The target is the Secretion system C-terminal sorting domain-containing protein from Ignavibacteriota bacterium.

Target sequence: MKNLITSVEQIDNIPVDFSLKQNYPNPFNPSTTIEYSIPSRNHVTLKVYDVLGKEVTTLVSDTKPSGNYQVSFDANNLSSGVYFYRIIAGNFQEVRKMILSK

Starting nanobody, numbered sequentially along the chain: QVQLVESGGGLVQAGGSLRLSCAASGRISSDSNYGWFRQAPGKEREFVAVVMWMFGWTDYAHSVKGRFTISRDNAKNTVYLQMNSLKPEDTAVYYCAVLDEDDDDDDTVYWGQGTQVTVSS

Modelled complex:
Amino acid sequence: MKNLITSVEQIDNIPVDFSLKQNYPNPFNPSTTIEYSIPSRNHVTLKVYDVLGKEVTTLVSDTKPSGNYQVSFDANNLSSGVYFYRIIAGNFQEVRKMILSK
Amino acid sequence: QVQLVESGGGLVQAGGSLRLSCAASGRISSDSNYGWFRQAPGKEREFVAVVMWMFGWTDYAHSVKGRFTISRDNAKNTVYLQMNSLKPEDTAVYYCAVLDEDDDDDDTVYWGQGTQVTVSS
Repeated sequence: MKNLITSVEQIDNIPVDFSLKQNYPNPFNPSTTIEYSIPSRNHVTLKVYDVLGKEVTTLVSDTKPSGNYQVSFDANNLSSGVYFYRIIAGNFQEVRKMILSK
Repeated sequence: QVQLVESGGGLVQAGGSLRLSCAASGRISSDSNYGWFRQAPGKEREFVAVVMWMFGWTDYAHSVKGRFTISRDNAKNTVYLQMNSLKPEDTAVYYCAVLDEDDDDDDTVYWGQGTQVTVSS
């Protein structure tokens, strides 16, 4: 068991590619987790929008090293409905739908 | 100010088709998000179809997927909803909506007055 934590690093934590995963749970009430991966250092923007594309909030807006990340979204102050979340990291963009069911 | 006017609603038998139009009175950016929503009596307004220009994304409510198609004619400043294989459950007032990104106001969403669609069994 020992050993590998402080002296050996990296090999098994390098993402191969950019990704944005489906939030979990979905539908959610009132909190959900969004996971994403970036294979290289990038400025990452992750924002939530309502069904007409009006910005609701910014979950991430920061420069991140390569890695796998997760962020919590708390929708206590929002109405039930369909929402979207979009990641932008360099040339990578992806949007997914999530359902708030209060 | 932009005004939206829906047309094309009416009474139709189950299994039939209707095409809704939404004409805008003012200039709308080609970058605008737009969509169709509906509200049945005693229910909350629900999304039907949306084009999210900023995402390059078109999405449909599960209940209408494969039956309804949203489209836009920029030259005519008009948004359409083609509704096929209509069911009684599609009975509602249908509204078009446009979000214009050049407006930073909380009231940037423009809504039409609605057009009634009634599907008889």

All structures and binding outcomes here are computed predictions, with no measurements behind them.

The first step is D105I in the binder's CDR3, where the aspartate has no lasting contact with the target. Under D105I, the interface is predicted to become neither stronger nor weaker. The isoleucine finds no partner either, which probably explains why losing the charge matters so little. The starting design remains the reference, meaning the best design so far and the one each step builds on.

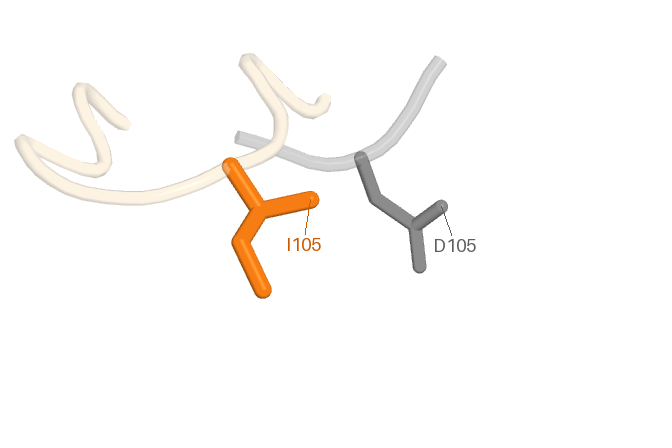
D105I, with the old binder laid onto the new pose, the old side chain gray and the new one orange; target residues, otherwise blue, are too distant to appear. Each close-up shows one of several predicted models, with close polar atoms joined by dashes; the text follows the consensus of the predictions, so the two can differ.

Next comes N33E/F55L/D59G. In CDR1, N33 hydrogen-bonds to the backbone of target L52. In CDR2, F55 lies against target Y49, F84, R86 and V95, and D59 forms a salt bridge with target K97. In this model, the trio appears to leave the binder far worse at binding the target. No reliable pose emerges, so there are no new contacts to inspect. Disturbing both polar anchors at once is a plausible cause, though no single edit can be blamed.

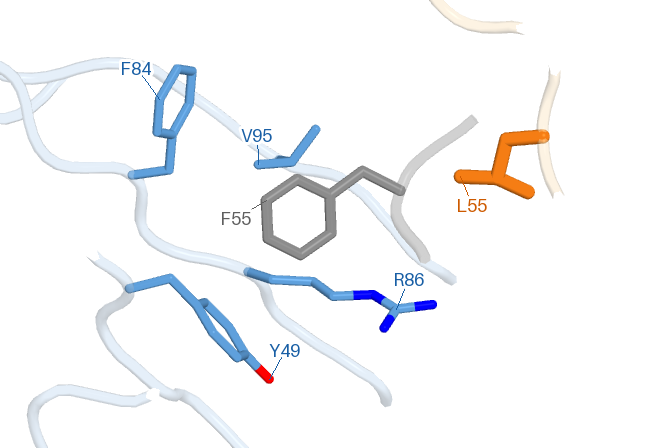
F55L, with the variant laid onto the earlier pose beside target Y49, F84, R86 and V95.

V50A/F55L/D59E again changes F55 and the salt-bridging D59, along with CDR2's V50, which only grazes target V51. For this combination, the model expects binding to hold. A50 rests on target V51, L55 keeps only target V95, and E59 retains the bridge to target K97 while reaching target V82. Leucine is evidently tolerable at 55 in this company, perhaps helped by the preserved charge at 59. The reference is unchanged.

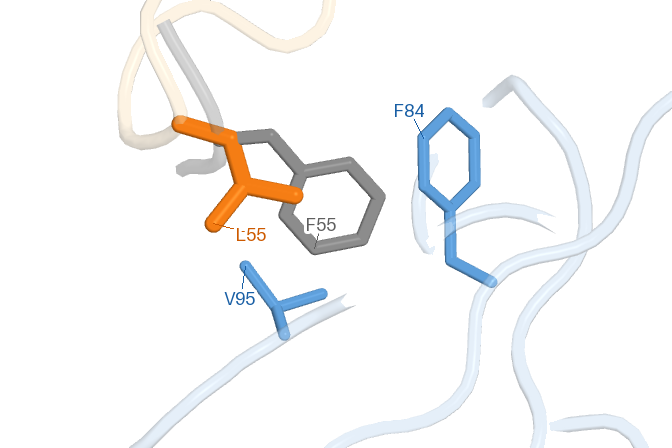
F55L near target F84 and V95, with the old binder laid onto the new pose.

F55Y adds a hydroxyl to the ring that sits among target Y49, F84, R86 and V95. It seems that F55Y, placed in the reference, is highly unfavorable to predicted binding. The model can no longer place the binder with confidence. The hydroxyl may not fit, or may be buried without a hydrogen-bond partner to repay the loss of water. The edit is dropped.

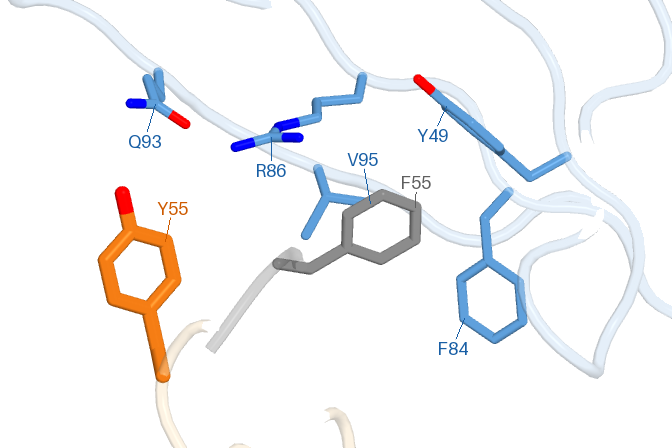
F55Y, with the variant laid onto the earlier pose among target Y49, F84, R86, Q93 and V95.

W57V/L99F shrinks a CDR2 residue lying on target F84 and V95, and enlarges a CDR3 residue lying along target L52, G53 and K54. The pair improves predicted binding. F99 covers the same loop residues as the leucine did, V57 only skims the tryptophan's former partners, and binder D59 gains contact with target F84. A flat ring may suit that loop, or removing the tryptophan may let CDR2 settle closer. The step cannot separate these ideas, and both edits enter the reference.

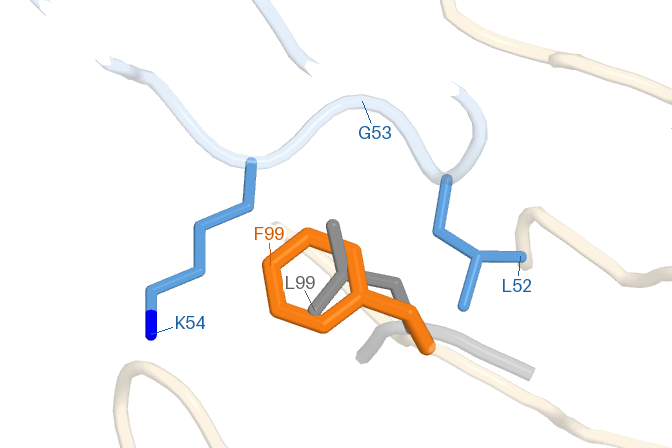
L99F beside target L52, G53 and K54.

F55Y is now tried on this new background, where F55 touches target Y49, R86 and V95. With F55Y installed, the nanobody is expected to prove a far inferior binder. Again there is no trustworthy pose. Trimming nearby position 57 has not rescued tyrosine, which suggests that the trouble lies in the hydroxyl's own surroundings. F55 stays.

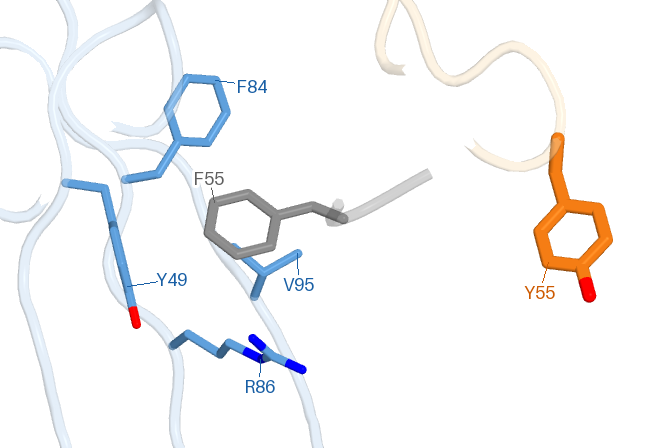
F55Y, with the variant overlaid on the earlier pose by target Y49, F84, R86 and V95.

M52L changes a CDR2 methionine that touches target V51 and F84. Under M52L, the modelled interface becomes stronger. Binder L52 keeps target F84 and now meets target L52 instead of V51. Leucine is similarly hydrophobic but branched and less flexible, so it may fill this space between the target's loop and strand at a lower cost in lost motion. The edit is carried forward.

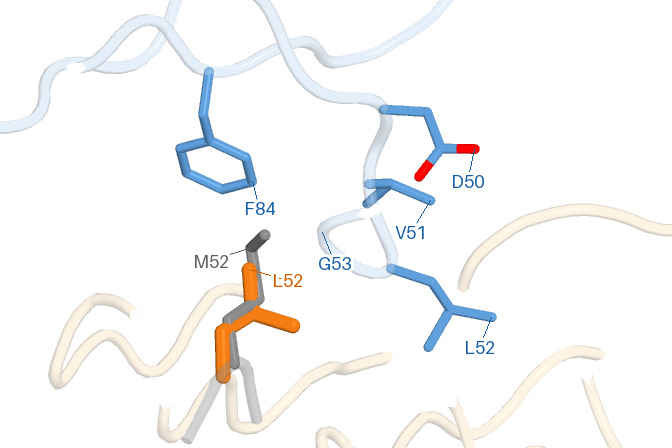
Binder M52L with target D50, V51, L52, G53 and F84.

In V50G/E101D, the binder's V50 starts out resting on target V51, while E101 in CDR3 only brushes target R86. For this pair, the model expects binding to fall. Neither new residue holds a contact, and framework F47 loses target V82, although binder N33 and L52 gain some contact with the target's loop. Glycine is the likelier culprit, since it removes a hydrophobic side chain and loosens the backbone, but E101D could contribute. Neither is kept.

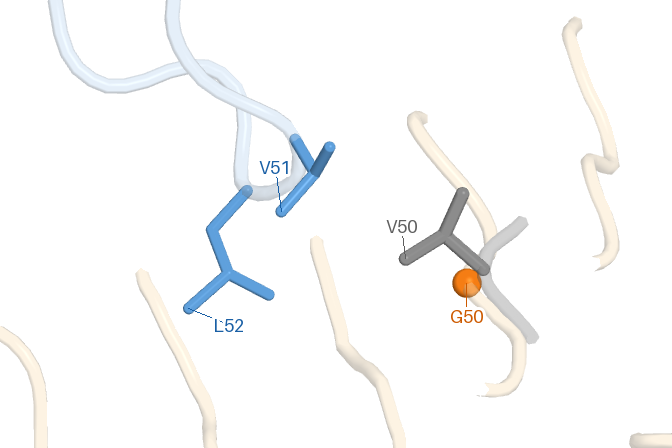
V50G next to target V51 and L52.

Y34I replaces a CDR1 tyrosine in marginal contact with target L52. Placed in the reference, it seems inconsequential for predicted binding. The isoleucine is just as marginal, so this side chain probably contributes little to the interface. Y34 is retained.

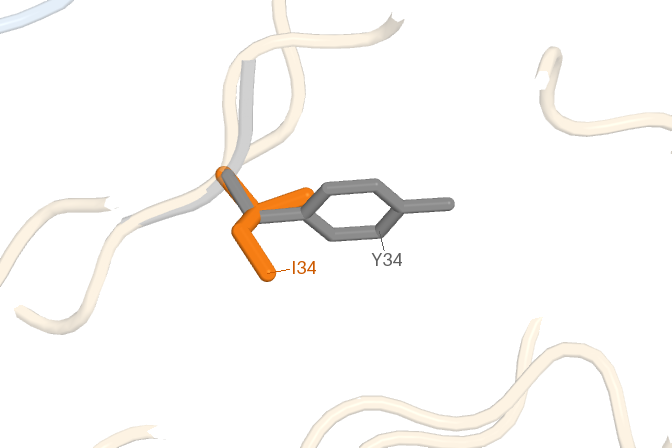
Y34I, with no target residue near enough to be drawn.

D107E lengthens a CDR3 aspartate that leans on target K54 and shares a backbone hydrogen bond with it. D107E weakens predicted binding. The glutamate scarcely reaches that lysine, the hydrogen bond is gone, and binder F55 loses target F84. Since the charge is unchanged, the shorter side chain's geometry is probably what matters. The reference keeps D107.

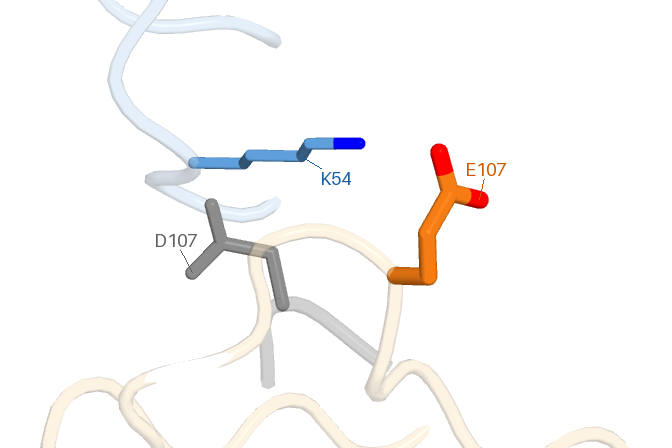
D107E and target K54, with the old binder laid onto the new pose.

F55L/T58I/F99H spans CDR2 and CDR3. F55 contacts target Y49, F84, R86 and V95, T58 has no stable partner, and F99 covers target L52, G53 and K54. With these edits installed, the nanobody is predicted to be a superior binder. H99 keeps the loop contacts and adds a hydrogen bond to the backbone of target L52. L55 holds target Y49, R86 and V95, while I58 stays out of contact. Binder L52 also gains target V51 and G53, and binder V57 gains target V95.

Histidine is an appealing explanation, because it offers both a flat ring and a polar group for exposed backbone. It is never tested alone, however, so the credit belongs to the set, which becomes the reference.

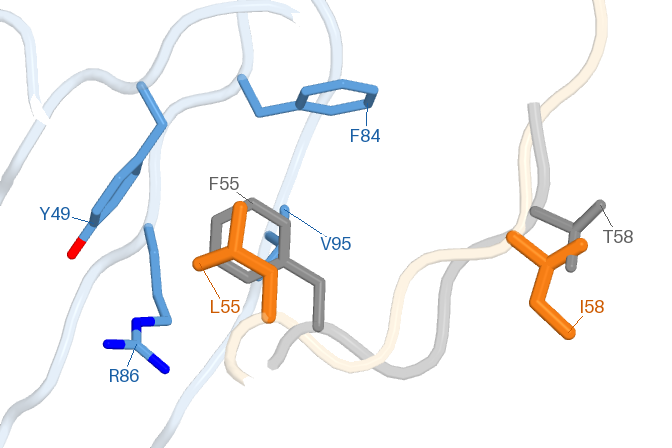
F55L and T58I, shown with target Y49, F84, R86 and V95.

D59Y/E101D/D107N alters three acidic binder residues. D59 touches target F84 and pairs with target K97, E101 grazes target G53, and D107 lies against target K54. Under these edits, the interface is expected to become weaker. Y59 contacts target V82, F84 and K97 but cannot form the salt bridge, D101 has no lasting contact, and N107 hardly meets target K54. Extra aromatic surface apparently does not make up for removing acids beside the target's lysines. The set is discarded.

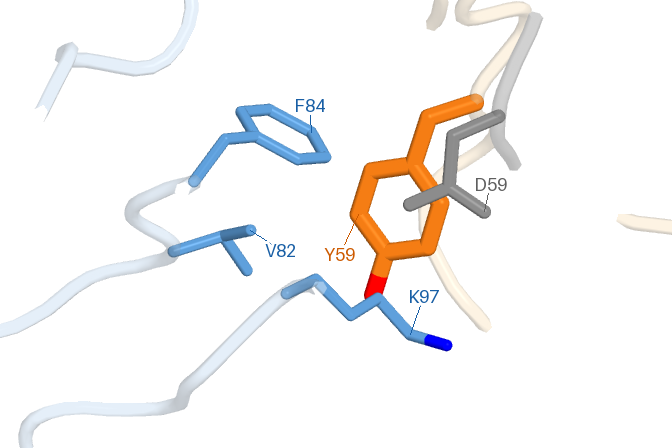
D59Y with target V82, F84 and K97.

N33D/V50L/V109P edits the asparagine bonded to the backbone of target L52, the valine on target V51, and a CDR3 valine at the fringe of target L52. In this model, the combination appears to leave the binder worse at binding the target. L50 adds target F84 and P109 sits more firmly on target L52, but D33 loses the hydrogen bond. Asparagine can donate to a backbone carbonyl whereas charged aspartate cannot, which may outweigh the added contacts. Crowding by leucine or strain from proline is also possible, and the reference stands.

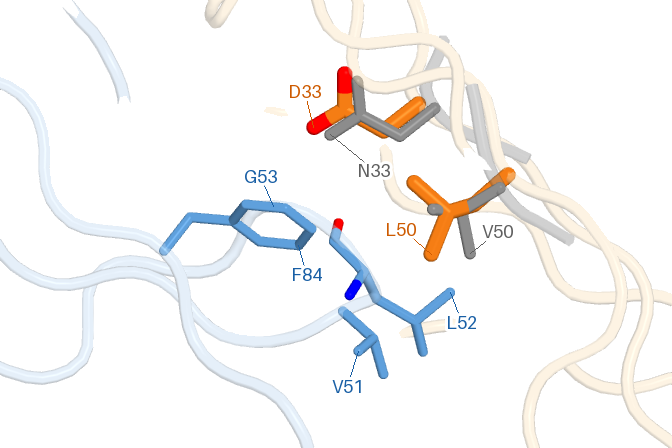
V50L and N33D around target V51, L52, G53 and F84.

L52F/H99R/V109A follows. Binder L52 touches target V51, L52, G53 and F84, H99 lies along the target's loop and bonds to its backbone, and V109 brushes target L52. For this set, the model expects binding to fall sharply. F52 keeps the same partners and A109 remains peripheral, but R99 loses the hydrogen bond and target G53. In CDR2, M54 loses its backbone hydrogen bond to target R86, L55 loses target V95, and V57 loses target F84. The bulkier F52 may be prying CDR2 away while arginine fits the loop poorly. None of these edits is kept.

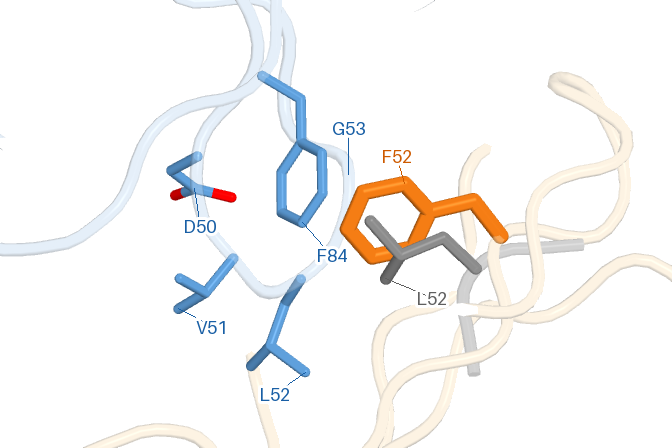
Binder L52F among target D50, V51, L52, G53 and F84.

D107Y puts an aromatic ring in place of the aspartate resting on target K54. In the reference, it seems unfavorable to modelled binding. Y107 still touches that lysine, but binder H99 no longer does. Taken with D107E, this suggests that the position needs a short side chain, probably an acidic one, so D107 stays.

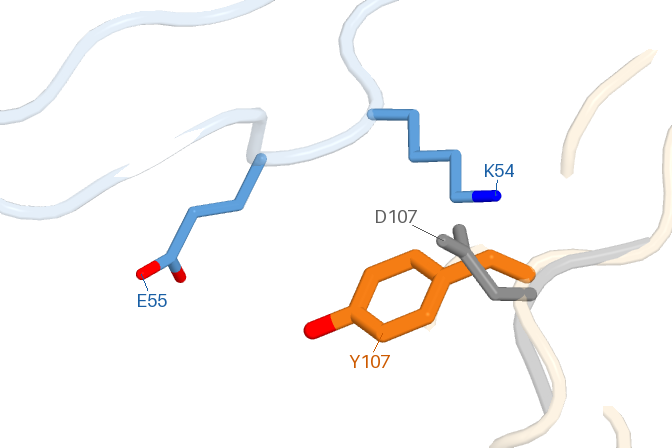
D107Y near target K54 and E55.

M54R changes the CDR2 methionine that makes a backbone hydrogen bond with target R86. M54R has no appreciable effect on predicted binding. R54 loses that bond and only skims the target arginine, so the bond may be dispensable, and the two positive charges can perhaps avoid each other. The reference retains M54.

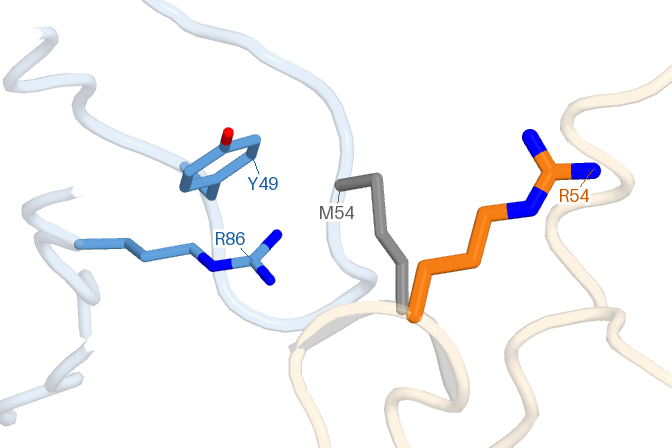
M54R beside target Y49 and R86.

W53P replaces a CDR2 tryptophan that has no persistent contact with the target. With W53P installed, the nanobody is expected to prove a superior binder. The proline has no partner either, so contacts do not explain the gain. It might stiffen CDR2 in a useful shape, but that is conjecture. The edit is kept.

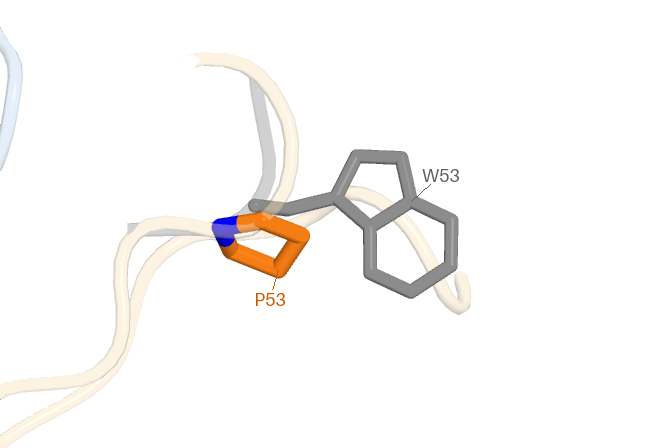
W53P, with no target residue close enough to show.

That makes the overall best design M52L/W53P/F55L/W57V/T58I/L99H. It has a confidently modelled interface and is predicted to bind far better than the starting nanobody.

Final sequence: QVQLVESGGGLVQAGGSLRLSCAASGRISSDSNYGWFRQAPGKEREFVAVVLPMLGVIDYAHSVKGRFTISRDNAKNTVYLQMNSLKPEDTAVYYCAVHDEDDDDDDTVYWGQGTQVTVSS

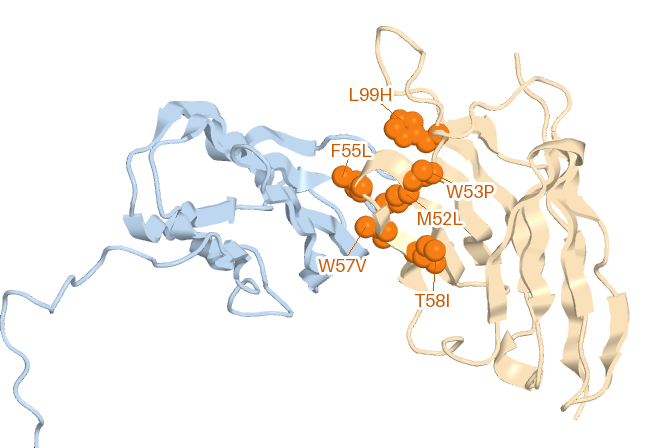
The whole final complex, with the target pale blue, the binder pale orange and the side chains that differ from the start as orange spheres.

For this target, the predictions favor a binder that surrounds the V51–K54 loop with hydrophobic side chains while satisfying its backbone. Binder F37, F47, V50, L52, A97, V109 and W111 supply the nonpolar surface, and N33 and H99 hydrogen-bond to the backbone of target L52. Against the target's strand residues Y49, F84, R86 and V95, the best model uses moderately sized aliphatic residues: binder L52, L55 and V57. Proline is preferred to tryptophan at binder 53, despite making no steady contact. The target's lysines are best matched with acids, namely aspartate or possibly glutamate at binder 59 for K97, and aspartate specifically at binder 107 for K54.

The predictions argue most directly against tyrosine at binder 55 and glutamate or tyrosine at 107. With less certainty, because these edits come in combinations, they also disfavor an acid at 33, glycine or leucine at 50, phenylalanine at 52, arginine at 99, and loss of the negative charge at 59.